Designing a minibinder against a HEAT repeat protein

The target is a HEAT repeat domain-containing protein from the Pseudomonas aeruginosa group.

Target sequence: MRSVEKLTQYEPTPDVLSSVRSALSDTDELVRLVSAEALGDWKDLSSESLLDNLLKDPDWLVRGEAAISLEKIGSQKNNRNY

Starting binder sequence: MSLAERVEELVEAEDPEEAAEELIEVIEEAKEEGDKETVEEVAYALMIGTTRAYRAGDVERRAALKEASPVMQEVLAEGVGPEAMVEAVRRKQ

Backbone model:
Amino acid sequence: MRSVEKLTQYEPTPDVLSSVRSALSDTDELVRLVSAEALGDWKDLSSESLLDNLLKDPDWLVRGEAAISLEKIGSQKNNRNY
Amino acid sequence: MSLAERVEELVEAEDPEEAAEELIEVIEEAKEEGDKETVEEVAYALMIGTTRAYRAGDVERRAALKEASPVMQEVLAEGVGPEAMVEAVRRKQ
């Protein structure tokens, strides 16, 4: 079993970010869910387009988490540009 | 107590299997009442509780809360999409 529940406990190094971004395409919706949350919590701007693709994910939880994570990223990015 | 507040308690209930049965009833009640804000808040609370259970490694709770997930999916497909989750987050900020 994969230990995805511990992703946000890691420091966001480039290797960690790359692995978590790749997990956004995992076949397990819970892996996609936690990965999307972690990227939003870390406010990883590089994952914005990947998270945007998740807005059409077949799983409603993944769609919701992607939207929240994009809002977290966007609020930091868009403070000056609403 | 609002329906969303009931979901907030249920997702943290000591007996998650029993809570899952009540969660389904709450979700269906939210659908029948037709209040979009109530449906959005119920969905948000369930999403938060499920994500917390997964991050905590609480396998039993996660499995139990996932039983309510298809019911919530059906309610959301009838008119509440990802934009509603963003609005719920904005209301909390």

Every structure and every change in binding described here comes from a prediction, and none has been measured.

1. Q: What happens when the starting binder takes Q to W at position 73, in helix 4, and M to E at position 85, in helix 5? A: The variant is disfavored by the calculation. One swap replaces a polar amide with a bulky ring, and the other puts a charge where a nonpolar chain was. Neither design docks reliably, so contacts cannot explain the difference. The starting design remains the baseline.

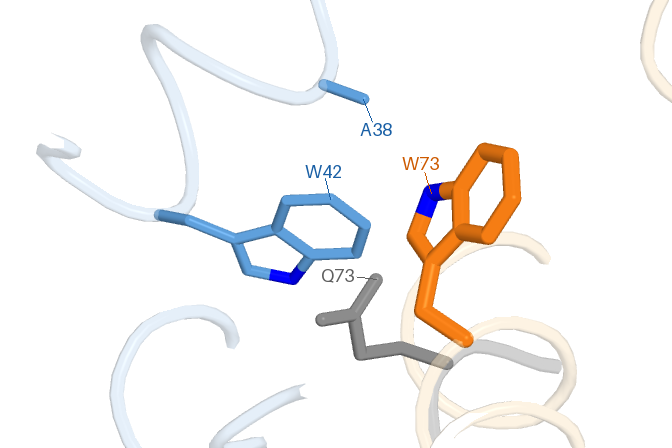
Q to W at binder position 73 near target A38 and W42, with the old binder laid onto the new pose; close-ups show old side chains in gray, new ones in orange and target residues in blue. These views use one predicted model apiece and draw its polar contacts as dashes; a bond that most other predictions lack is treated as absent in the text.

2. Q: What about Y to N at position 54, in helix 3, with Q to N at position 73? A: Predicted affinity decreases. Both side chains get shorter, and position 54 loses its aromatic surface. The binder's placement is still too uncertain to blame a particular contact, and both swaps are dropped.

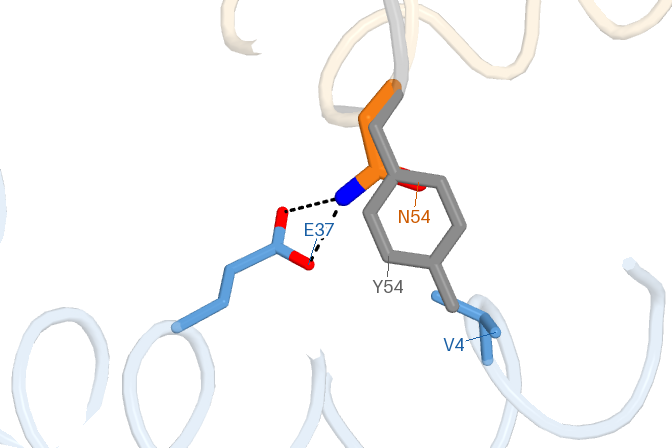
Y to N at binder position 54 near target V4 and E37, with the old binder laid onto the new pose.

3. Q: How does helix 3 respond to L to F at position 46 and Y to K at position 54? A: This variant is expected to be a weaker binder. It adds a ring at one site and trades a ring for a positive charge at the other, but again no dependable complex emerges to explain the result. The baseline is unchanged.

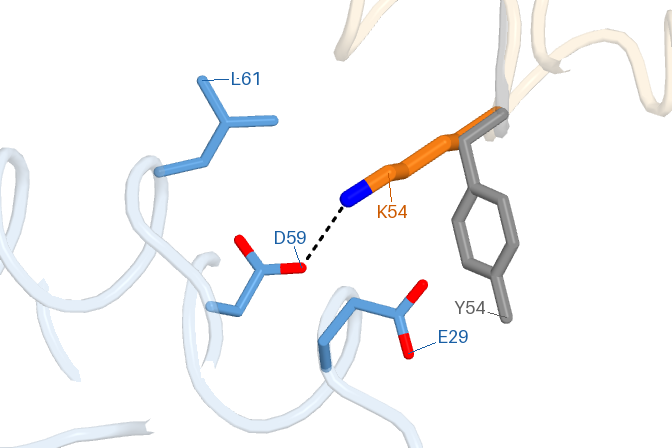
Y to K at binder position 54 near target E29, D59 and L61, with the old binder laid onto the new pose.

4. Q: What follows from A to H at position 43, in helix 3, and M to F at position 72, in helix 4? A: The calculation rates the variant about level with the baseline. A plausible pose does appear, with both new rings resting against target W60, whose broad indole suits such packing. That brings no clear predicted gain, and neither swap is kept.

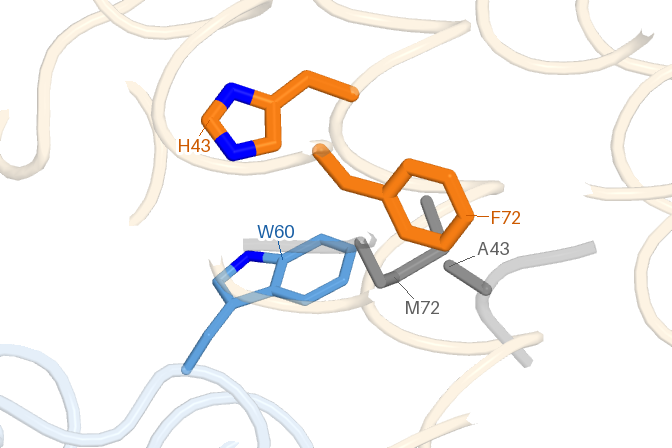
M to F at binder position 72 and A to H at position 43, with target W60.

5. Q: What is the effect of T to R at position 51, in helix 3, with A to L at position 88, in helix 5? A: The modelled interaction gets much stronger. The binder now has a defined pose, in which R51 lies against target E65 and I68 and forms a salt bridge with E65, although the like charge of target K72 is close. Arginine plausibly suits this spot because it offers both a long stem for packing and a positive tip. Binder L88 makes no lasting contact, so R51 is the more visible explanation, but the swaps are not tested separately. Both enter the baseline.

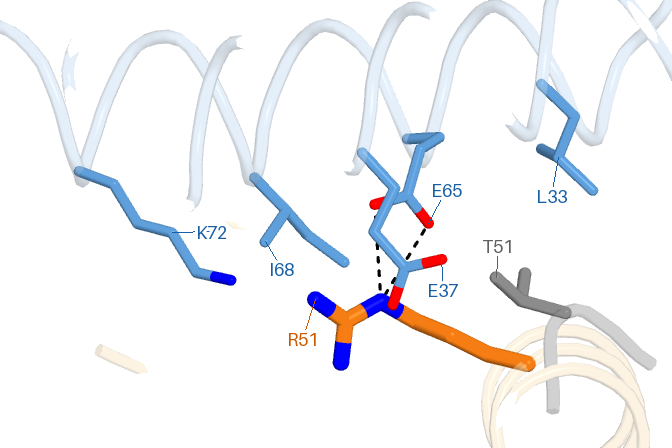
T to R at binder position 51, with target L33, E37, E65, I68 and K72.

6. Q: What does G to V at position 79, in helix 4, do? A: Predicted affinity increases. Neither residue holds a contact with the target. Elsewhere, binder E83 comes to rest against target K56, while binder V86 leaves target A67. Replacing a flexible glycine may steady or shift the binder's helices, though the contacts do not establish this. V79 is carried forward.

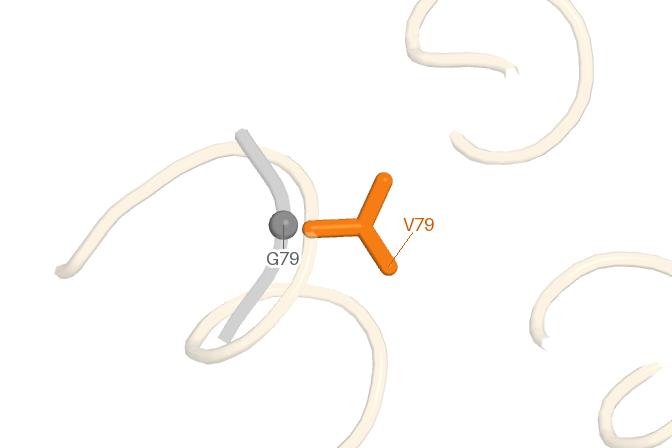
G to V at binder position 79, with no target residue near enough to be drawn.

7. Q: How do A to I at position 43 and R to K at position 51 fare together? A: The variant scores far below the baseline in the prediction. I43 presses on target W60, which alanine only grazed. K51 keeps the salt bridge to target E65 and adds one to E37, but loses arginine's packing against I68. Binder R55 also loses its contact with target E37 and its salt bridge to D41, and the backbone of binder P82 no longer hydrogen-bonds to target R63. Retaining the charge evidently does not preserve the network, although either swap could be responsible. Both are discarded.

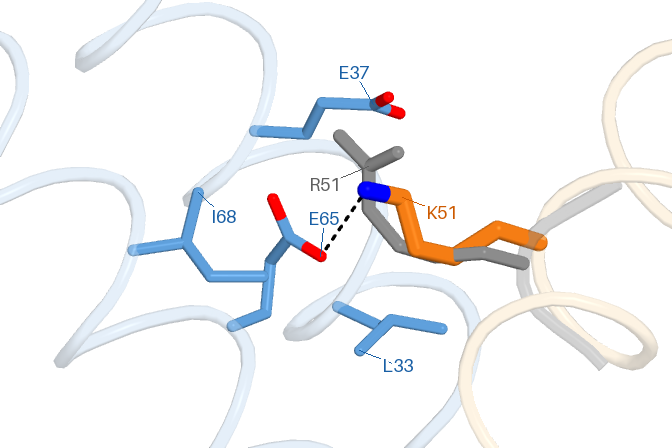
R to K at binder position 51 near target L33, E37, E65 and I68, with the old binder laid onto the new pose.

8. Q: What comes of M to Y at position 72 and Q to M at position 73? A: The pair is strongly disfavored by the calculation. In the baseline, M72 leans on target W60, while Q73 lies against target D59 and W60 and hydrogen-bonds to the backbone of P58 and W60. Methionine cannot reproduce those amide bonds, and tyrosine is bulkier and stiffer than the residue it replaces. Either might explain why the variant no longer docks convincingly. The baseline stands.

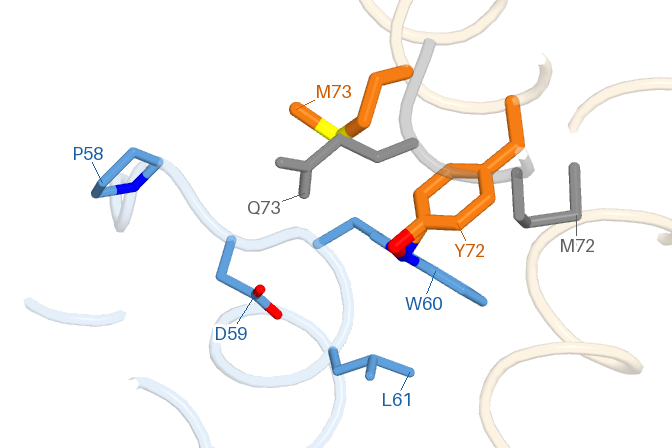
Q to M at binder position 73 and M to Y at position 72, with target P58, D59, W60 and L61.

9. Q: And in helix 5, E to M at position 83 with A to P at position 84? A: The modelled interaction gets much weaker. M83 keeps glutamate's contact with target K56 and reaches L55 as well, but it has no charge to complement the lysine. P84 loses the backbone hydrogen bond that A84 made to target R63, and the one from binder P82 goes too. The local backbone may have moved away from R63, something a rigid proline could cause. Neither swap is retained.

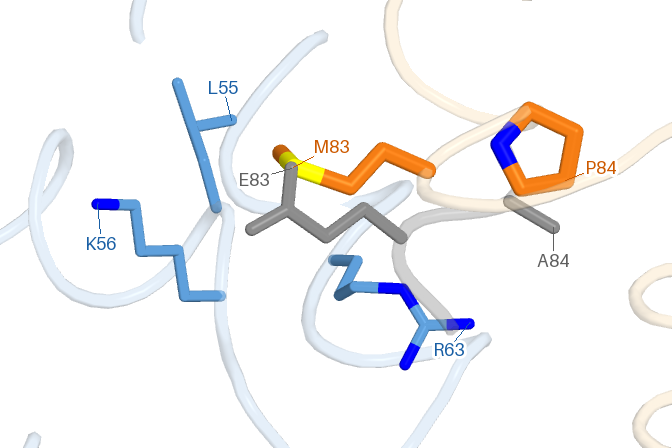
E to M at binder position 83 and A to P at position 84, with target L55, K56 and R63.

10. Q: What does M to L at position 72 do by itself? A: The predicted interaction weakens. Leucine still touches target W60, so the contacts offer no obvious cause. Methionine's unbranched, flexible chain may simply fit the indole more closely. The baseline keeps M72.

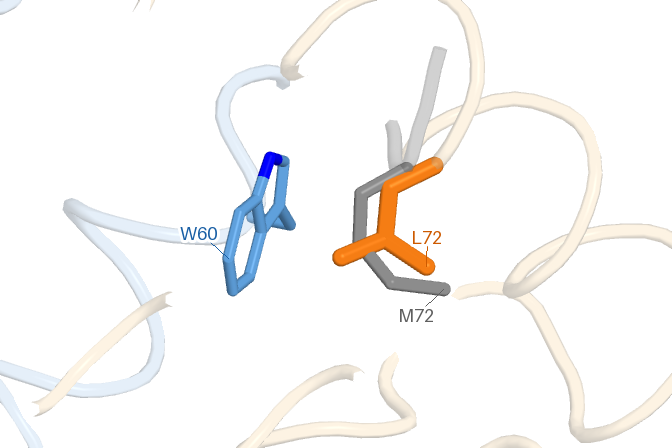
M to L at binder position 72, with target W60.

11. Q: What if M to L at position 72 is combined with Q to W at position 73? A: Predicted affinity falls sharply, and the binder has no reliable placement. Since L72 alone costs less and still docks, the extra damage points to W73, at least in this pairing. A large ring probably cannot replace glutamine's hydrogen bonds to the backbone of target P58 and W60. The variant is set aside.

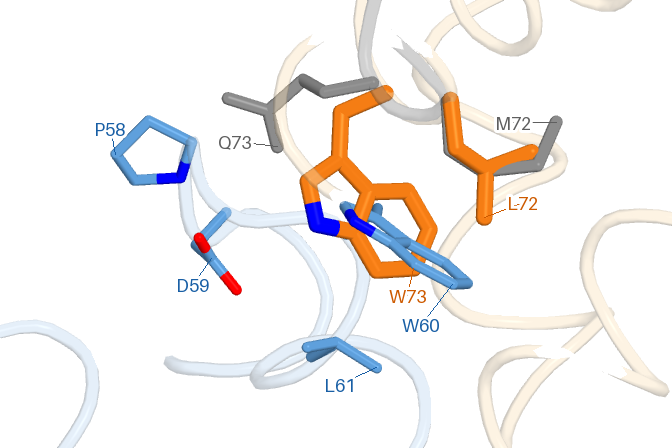
Q to W at binder position 73 and M to L at position 72 near target P58, D59, W60 and L61, with the variant laid onto the earlier design's pose.

12. Q: What results from A to E at position 43 alone? A: This is expected to be a far weaker binder. Alanine just brushes target W60, and with glutamate the pose becomes uncertain. A negative charge may be poorly accommodated beside that ring. Size alone is a less convincing reason, since histidine sat here without a net penalty in variant 4, albeit in a different background. A43 stays.

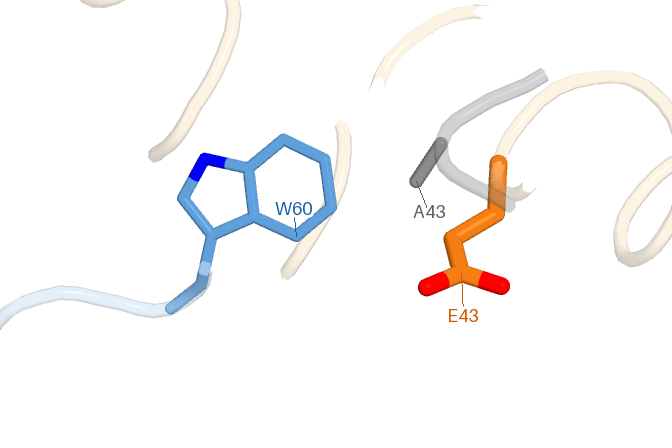
A to E at binder position 43, with target W60.

13. Q: How does R to H at position 62, in helix 4, affect the design? A: The swap is favored by the calculation. Arginine had no persistent partner on the target, and histidine makes only a glancing contact with target L30. Meanwhile binder Y54 leaves target L33, and binder S69 loses a backbone hydrogen bond to target W60. These small shifts do not readily account for the gain. H62 joins the baseline.

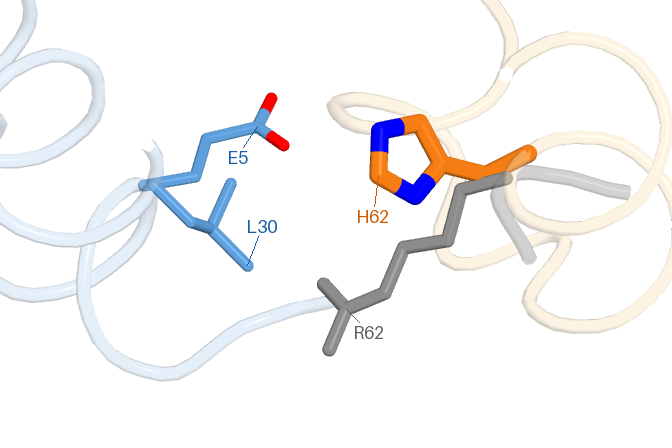
R to H at binder position 62, with target E5 and L30.

14. Q: What about S to A at position 69 and V to G at position 80, both in helix 4? A: In the prediction, the variant scores below the baseline. S69 hydrogen-bonds to target W60; A69 has no hydroxyl, and instead touches the ring and bonds through its backbone. Position 80 stays clear of the target, though glycine could loosen the helix. Binder Y54 gains contacts with target E5, and binder R90 with E71, but binder E83 lets go of target K56 and binder A84 loses its bond to R63. The cost cannot be assigned to one swap, and both are dropped.

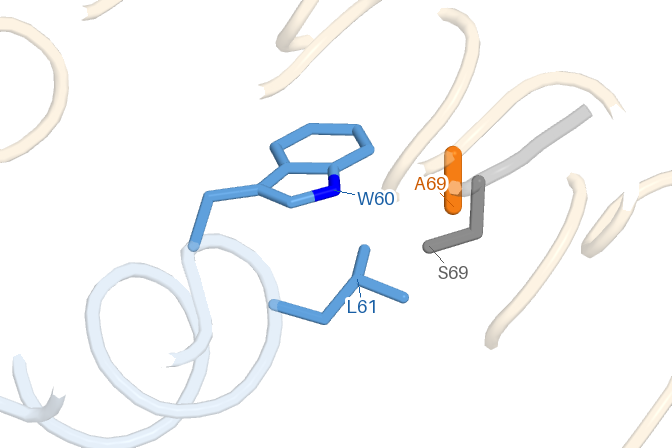
S to A at binder position 69, with target W60 and L61.

15. Q: What happens with E to Y at position 83 and A to N at position 84? A: The calculation disfavors this variant by a wide margin. Y83 gives up target K56 for a faint touch on L55, and N84 merely skims target R63, where alanine made a backbone hydrogen bond. Binder P82 also loses its bond to R63, and binder Q93 leaves target E71. New packing of binder Y54 against target L33 and binder M85 against R63 does not appear to compensate. As in variant 9, the start of helix 5 seems sensitive to changing this pair. The baseline holds.

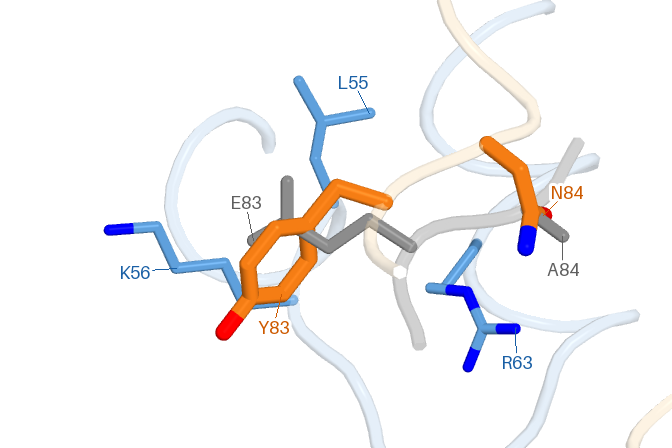
E to Y at binder position 83 and A to N at position 84, with target L55, K56 and R63.

16. Q: What does K to V at position 92, near the end of helix 5, do? A: Predicted affinity drops steeply, and the docking becomes unreliable. K92 has no stable target contact, so no lost pairing explains this. Its charge may help at a distance from the acidic target, or valine may suit the helix less well. K92 is kept.

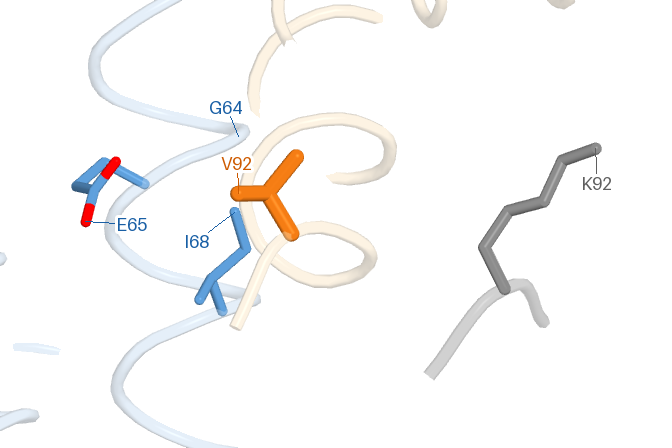
K to V at binder position 92 near target G64, E65 and I68, with the variant laid onto the earlier design's pose.

17. Q: How do M to F at position 47 and Y to M at position 54, both in helix 3, fare? A: The modelled interaction gets stronger. F47 keeps methionine's contacts with target W60, L61 and G64 and extends to I68; glycine's lack of a side chain plausibly leaves room for the ring. M54 lies along target L33 and E37, whereas tyrosine touched V34. Binder M85 gains target G64 and binder V86 gains R63, while the contacts of binder L76 with target W60, P82 with R63 and E83 with K56 disappear. Better nonpolar packing may outweigh those losses, though the credit belongs to the pair. Both swaps enter the baseline.

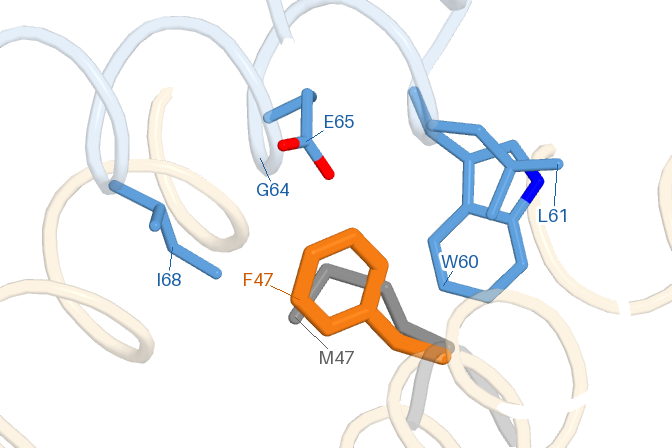
M to F at binder position 47, with target W60, L61, G64, E65 and I68.

18. Q: What is the effect of V to I at position 86 and R to M at position 90, both in helix 5? A: The variant is expected to be a weaker binder. I86 keeps target L55 but loses valine's contact with R63. M90 settles against target A67 and E71, where arginine only brushed L55, and binder V89 picks up target I68. However, binder K66 parts from target L61, and binder M85 from G64. The pair may shift helix 5 at the expense of the central packing, and it is not kept.

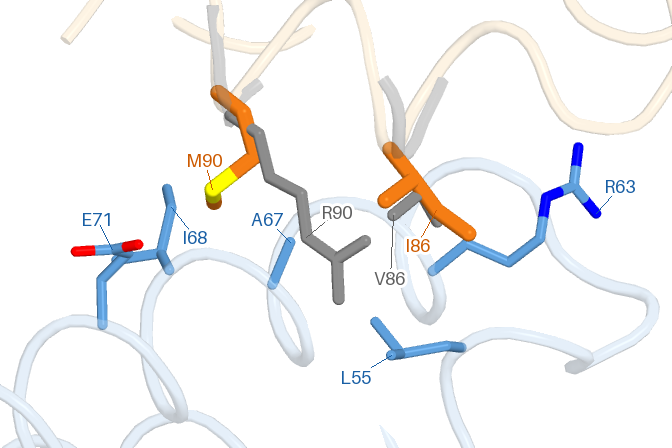
V to I at binder position 86 and R to M at position 90, with target L55, R63, A67, I68 and E71.

The best design overall is variant 17. It carries M to F at position 47, T to R at 51, Y to M at 54, R to H at 62, G to V at 79 and A to L at 88. It is predicted to bind far more strongly than the starting design, with a confidently modelled interface.

Final binder sequence: MSLAERVEELVEAEDPEEAAEELIEVIEEAKEEGDKETVEEVAYALFIGTRRAMRAGDVERHAALKEASPVMQEVLAEVVGPEAMVELVRRKQ

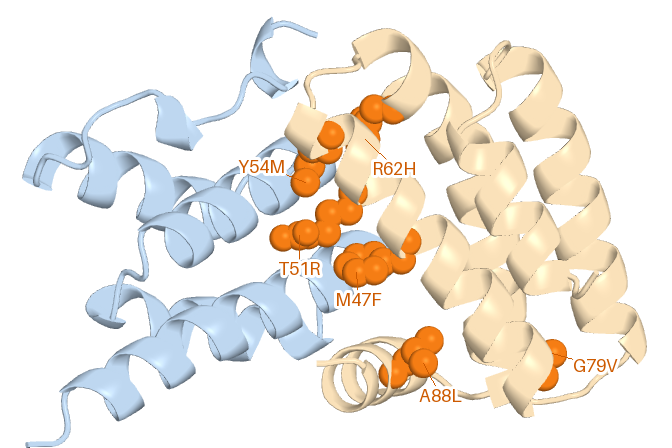
The whole final complex, with the target in pale blue, the binder in pale orange and the side chains that differ from the start as orange spheres.

The predictions favor a binder that surrounds target W60 with nonpolar side chains, here L46, F47, M72 and M85, with methionine preferred over leucine at 72. The ring of binder F47 also spans target L61, G64 and I68. Polar groups complete this center: binder S69 hydrogen-bonds to target W60, and the amide of binder Q73 to the backbone of P58 and W60. Alongside, binder M54 covers target L33 and E37, while the compact binder residues V86 and V89 meet target L55 and R63, and G64 and A67, respectively.

Facing the target's acidic residues, the favored design places long, positive side chains. Binder R51 pairs with target E65 while lying against I68, binder R55 pairs with E37 and D41, and binder K66 with E29. Both arginines are tolerated near target K72.

The calculations argue against glutamate at binder position 43 and valine at 92. With less certainty, because the swaps came in pairs, they also discourage replacing Q73, putting lysine at 51, and altering E83 and A84 together. They favor valine at 79 and histidine at 62 despite little or no direct contact, so positions outside the main interface deserve attention too.